Scientist: The target is a DUF309 domain-containing protein from Planktomarina: MSEEVRDVPEHAYVPGQTPRHAEGRFEYLTATVHQGMSSAQLTQSEAFRTGLVYLRRGYFWEAHELFEPVWMALQAGSDDRRLVQALIQLANAQLKLKMQRPKAAKRLCNMVRGLLATLTGTRVMGLELSQIRSQLEAVEGDVNDAL

The starting minibinder is: MREEVEAVRRETRRIREELAGDDNADLDRLEREARALAREARGYVRQLKGFDMKYDEEISDAVFDETERMIWLLLDSYDRLYNVLYLIDERRRQ

Colleague: All the structures and effects here are model predictions, untested by experiment.

Scientist: What happens with isoleucine in place of the binder's Phe64?

Colleague: That is predicted to destabilize the complex severely. Phe64, in helix 3, rests against the target's Arg107, Leu108 and Met111, and the mutant has no reliable docking arrangement. A smaller, branched side chain probably cannot cover the same surface.

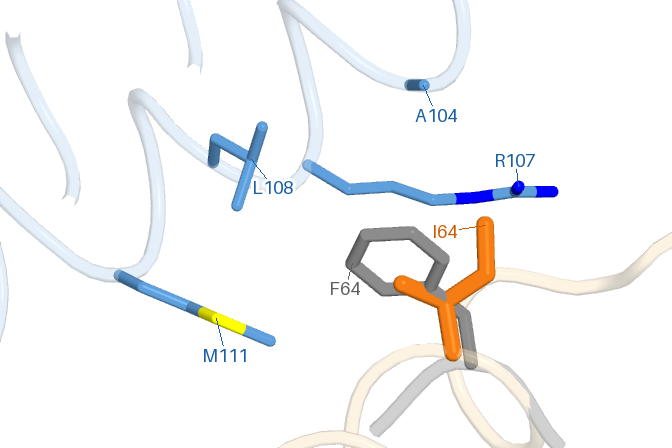
Isoleucine (orange) replaces Phe64 (gray), overlaid on the earlier pose, with target Ala104, Arg107, Leu108 and Met111 in blue. These views use one predicted model apiece and draw its polar contacts as dashes; the text counts only contacts that most of the models share.

Scientist: And tyrosine in place of Ile59, in the loop between helices 2 and 3?

Colleague: It is expected to hurt. Ile59 makes a backbone hydrogen bond to target Arg107, while tyrosine keeps no steady contact. Binder Asp56 and Phe64 also lose contacts, and gains elsewhere, including a salt bridge from Asp65 to target Arg107, apparently don't compensate.

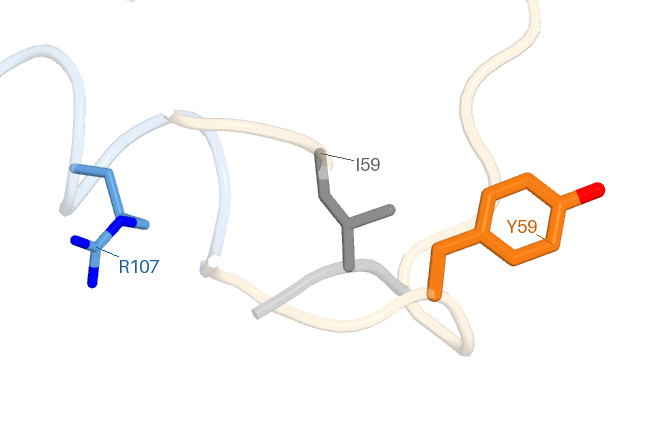
Tyrosine replaces Ile59 near target Arg107.

Scientist: What about glutamate in place of Ile59?

Colleague: That should hurt badly, leaving the binder's placement uncertain. Since the original contact uses the backbone, both results suggest that isoleucine helps shape the loop.

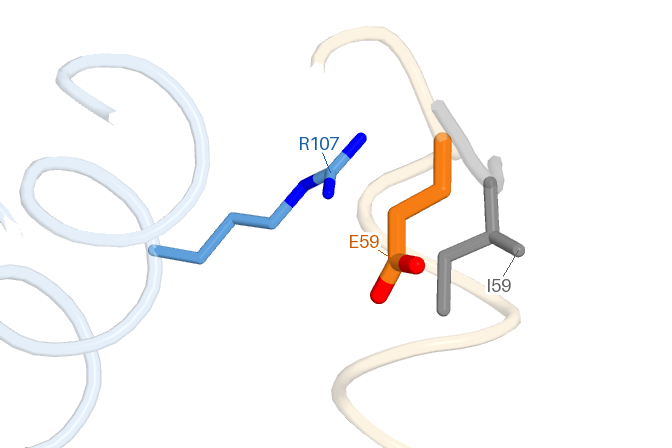
Glutamate replaces Ile59, overlaid on the earlier pose near target Arg107.

Scientist: Suppose we put glutamate in place of Asp56 and glutamine in place of Trp72?

Colleague: The pair is predicted to be strongly destabilizing. Asp56, in helix 2, forms salt bridges with target Lys96 and Arg101, while Trp72, in helix 3, lies against target Trp71, Gln85, Ile88 and Gln89. No convincing bound arrangement remains, and either the longer acid or the missing ring could be responsible.

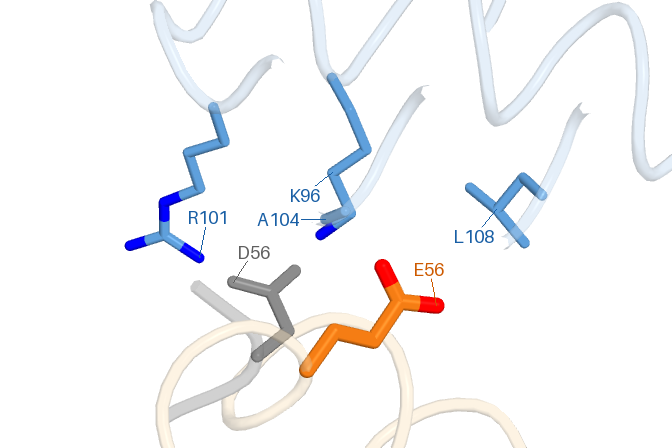
Glutamate replaces Asp56 among target Lys96, Arg101, Ala104 and Leu108.

Scientist: And a single substitution, threonine in place of Asp56?

Colleague: A large destabilization is predicted, with no dependable docking. Neutral threonine cannot form aspartate's salt bridges, which probably matters in this positively charged patch.

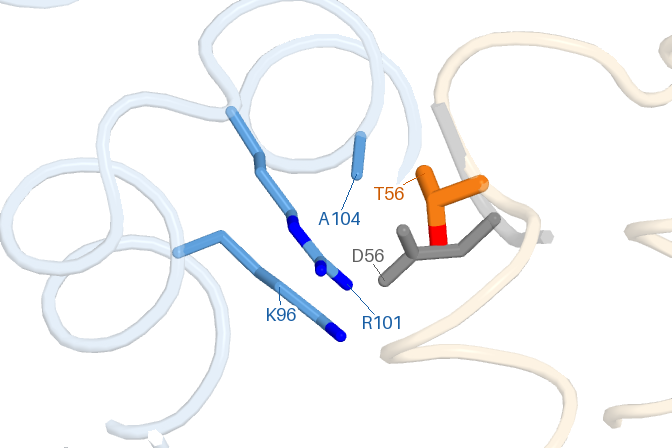
Threonine replaces Asp56 beside target Lys96, Arg101 and Ala104.

Scientist: How does lysine in place of Ser60 fare?

Colleague: It is expected to hurt greatly. This loop serine only grazes target Arg107, so lost contacts hardly explain why the mutant cannot be placed reliably. Lysine may repel the arginine or distort the loop.

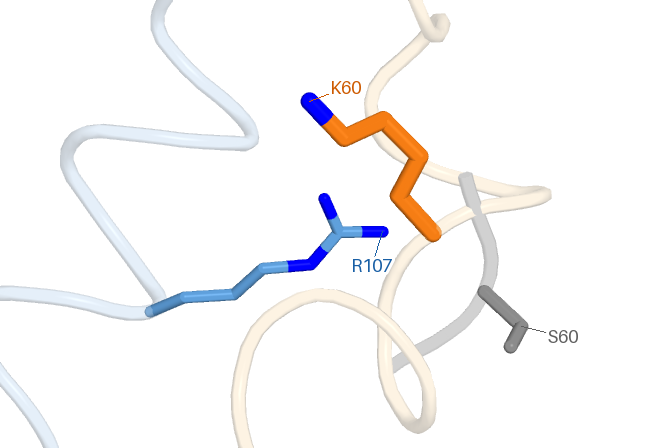
Lysine replaces Ser60, overlaid on the earlier pose near target Arg107.

Scientist: What does isoleucine in place of Glu57 do?

Colleague: It sharply destabilizes the modelled complex. Glu57, in helix 2, lies along target Arg101 and Lys103 and hydrogen-bonds to the backbone of Lys103 and Ala104. Isoleucine's side chain cannot make those bonds, which may be why no clear binding mode emerges.

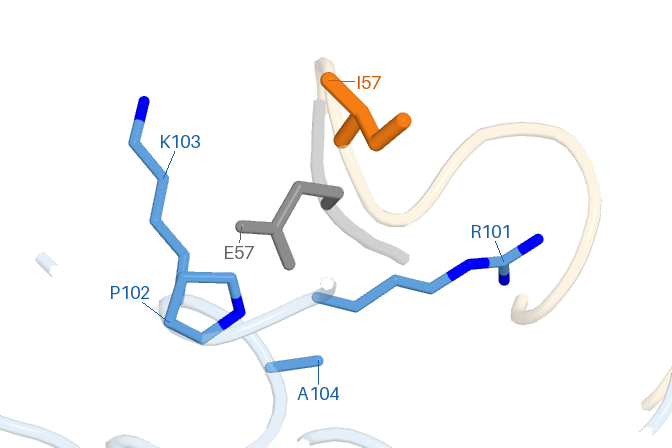
Isoleucine replaces Glu57, overlaid on the earlier pose beside target Arg101, Pro102, Lys103 and Ala104.

Scientist: And valine in place of Asp56, with lysine in place of Glu57?

Colleague: Together they are expected to hurt severely, with no trustworthy placement. Both acids facing the target's Lys96, Arg101 and Lys103 disappear and a positive charge arrives. Charge mismatch is plausible, though the substitutions' shares cannot be separated.

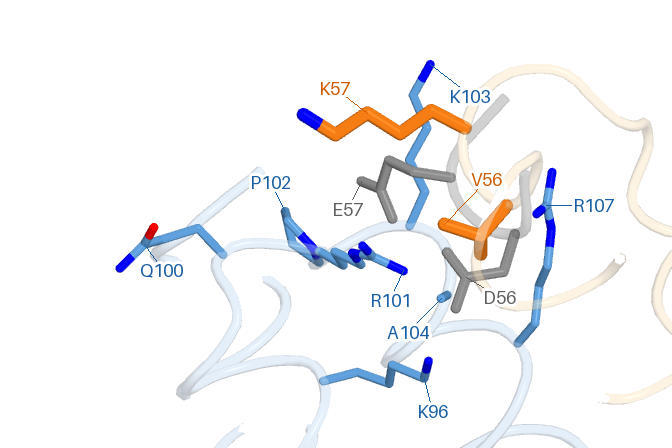
Valine and lysine replace Asp56 and Glu57, overlaid on the earlier pose near target Lys96, Arg101, Lys103 and Arg107.

Scientist: What about aspartate in place of Met53, also in helix 2?

Colleague: That is predicted to destabilize the complex. Methionine nestles against target Pro15 and Met99. Aspartate keeps the backbone hydrogen bond to target Arg101 and adds a salt bridge to Lys96, but that seems a poor exchange for nonpolar packing.

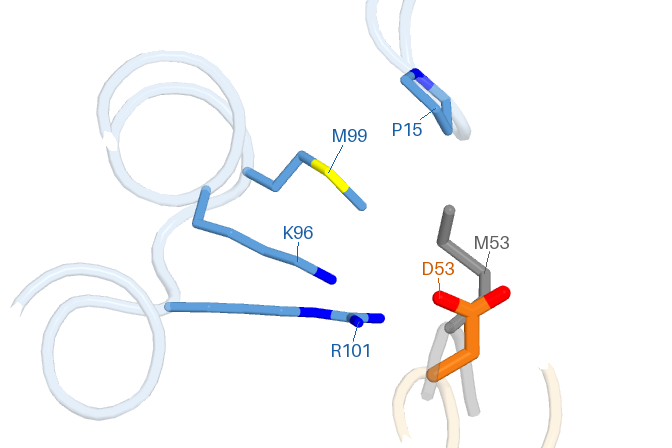
Aspartate replaces Met53 near target Pro15, Lys96, Met99 and Arg101.

Scientist: And glycine in place of Met53?

Colleague: The expected harm is large. Only the backbone bond to target Arg101 survives. Glycine offers nothing in return for the lost packing and may also loosen the helix.

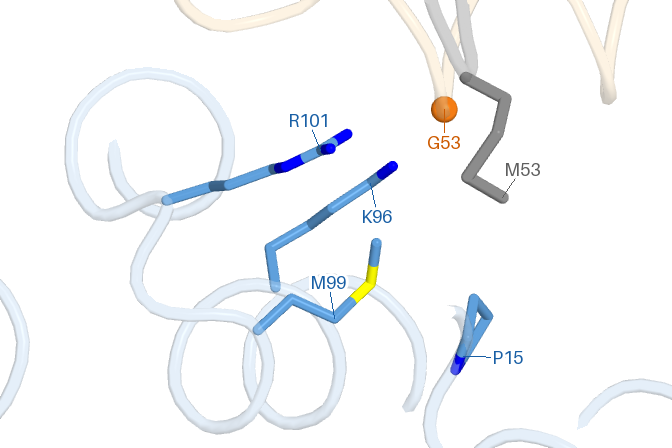
Glycine replaces Met53 near target Pro15, Lys96, Met99 and Arg101.

Scientist: How about isoleucine in place of Tyr78, in helix 3?

Colleague: It is predicted to stabilize the complex, so this mutant succeeds the starting design as the running best. Both side chains touch target Met72, and binder Tyr82 now reaches it too. The more compact isoleucine may let that neighbor settle against the methionine.

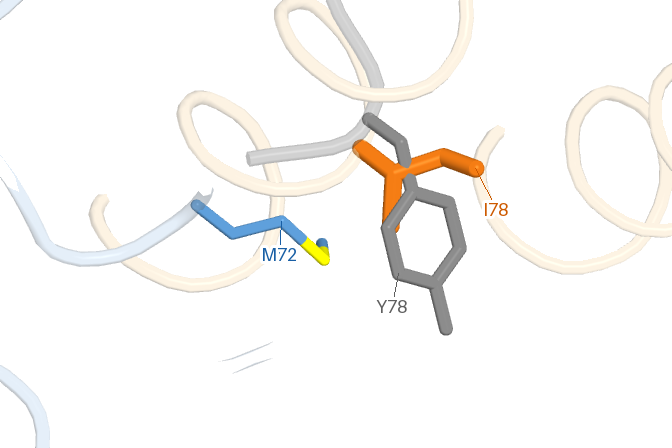
Isoleucine replaces Tyr78 beside target Met72.

Scientist: On that background, what about arginine in place of Lys49 and leucine in place of Asp52?

Colleague: This helix 2 pair is expected to help, and both join the running best. Arginine preserves the salt bridge to target Glu68, while leucine gives up one to target Lys96 and only brushes Lys96 and Arg101. Elsewhere, binder Phe64 gains contact with target Ala104, and binder Asp79 pairs with target Arg81. Neither substitution can be credited alone.

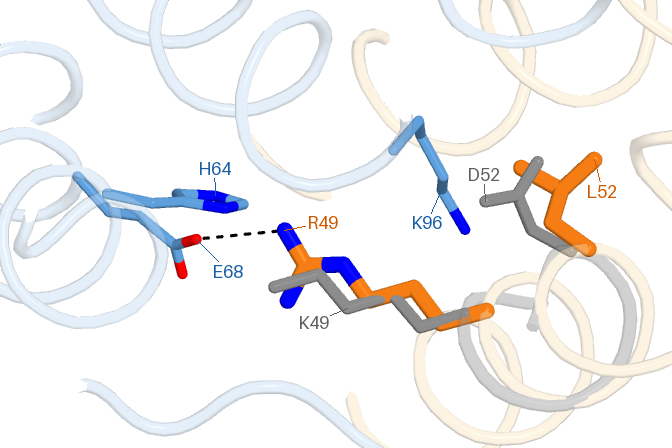
Arginine and leucine replace Lys49 and Asp52 near target His64, Glu68 and Lys96.

Scientist: What about phenylalanine in place of Glu57, with arginine in place of the binder's own Glu68?

Colleague: They are predicted to destabilize the complex greatly, and docking becomes uncertain. Phenylalanine cannot reproduce Glu57's hydrogen bonds to the target backbone. In helix 3, arginine may disturb Glu68's hydrogen bond to target Gln89 and its contact with Met111. Either could contribute.

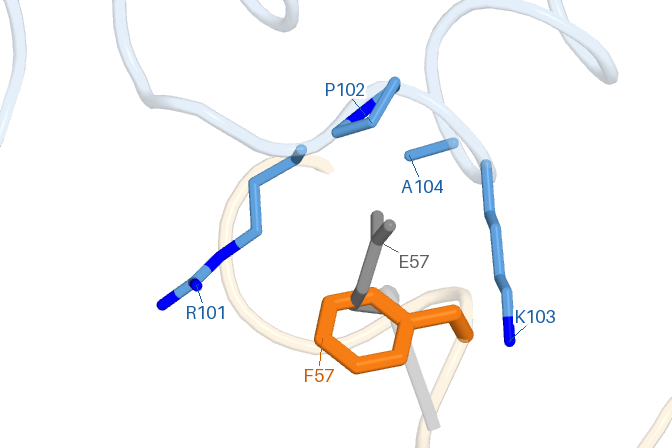
Phenylalanine replaces Glu57 beside target Arg101, Pro102, Lys103 and Ala104.

Scientist: And serine in place of Asp79, in helix 3?

Colleague: That is expected to help, and it is carried forward. Aspartate touches target Met72, hydrogen-bonds to Gln35 and forms a salt bridge with Arg81. Serine loses the Gln35 bond but still touches Met72, and it hydrogen-bonds to both Arg81 and the Met72 backbone. Among other shifts, binder Leu75 trades target Glu68 for Met72, and binder Tyr82 reaches target Gln35. A small hydroxyl side chain may allow a closer fit.

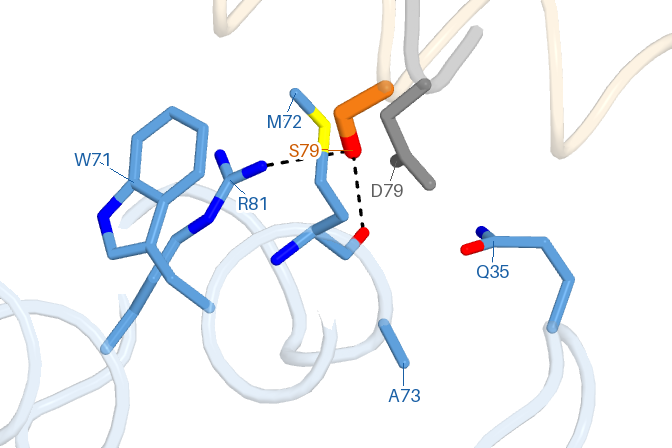
Serine replaces Asp79 among target Gln35, Trp71, Met72, Ala73 and Arg81.

Scientist: What happens with tyrosine in place of Arg42 and isoleucine in place of Ser79?

Colleague: The prediction is a much less stable complex than the running best. Arg42, in helix 2, forms a salt bridge with target Glu68, whereas tyrosine merely skims Met72. Isoleucine contacts target Trp71 and Met72 but lacks serine's hydrogen bonds, and the contacts just gained by binder Leu75 and Tyr82 vanish. Polar losses at either site could explain it.

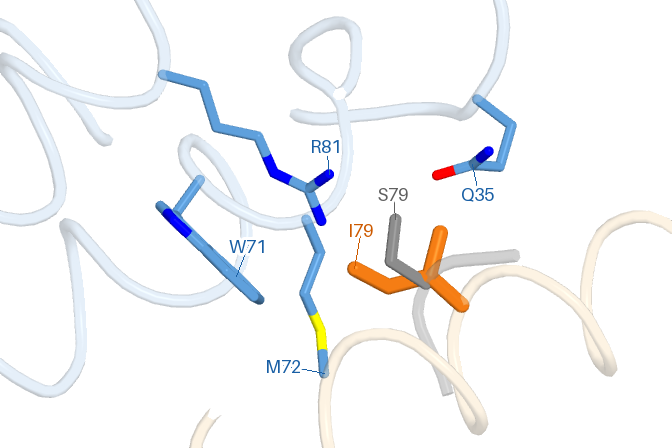
Isoleucine replaces Ser79 among target Gln35, Trp71, Met72 and Arg81.

Scientist: Which design comes out best overall?

Colleague: The one carrying Arg49, Leu52, Ile78 and Ser79, whose complex is predicted to be far more stable than the starting one: MREEVEAVRRETRRIREELAGDDNADLDRLEREARALAREARGYVRQLRGFLMKYDEEISDAVFDETERMIWLLLDSISRLYNVLYLIDERRRQ

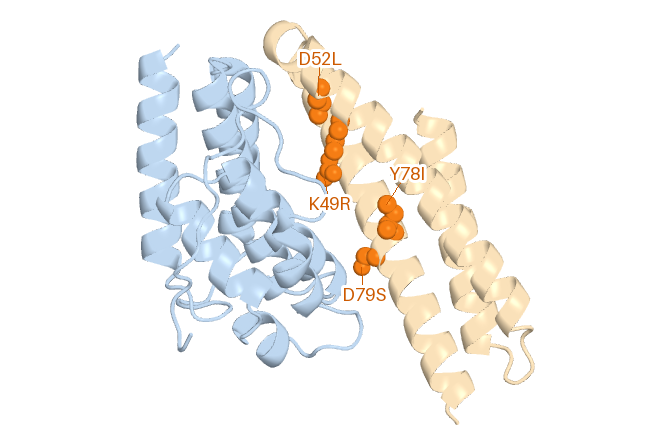
The whole final complex has the target in pale blue, the binder in pale orange and side chains differing from the start as orange spheres.

Scientist: So what does this target want from a binder?

Colleague: The predictions favor Asp56 and Glu57 facing the target's basic patch around Lys96, Arg101 and Lys103, with Ile59 and Ser60 retained in the adjoining loop. They favor nonpolar bulk at Met53, against target Pro15 and Met99, and an aromatic ring at Phe64, against target Leu108 and Met111. Around target Met72, they prefer a compact hydrophobic residue at binder position 78 and a small hydrogen-bonding one at 79.

The best design also has Trp72 against target Trp71 and Ile88, Arg42 and Arg49 paired with target Glu68, and leucine at 52, though these positions change only in double mutants. The predictions argue against removing the acids at 56 and 57, shrinking Met53 or Phe64, or putting charge at loop positions 59 and 60.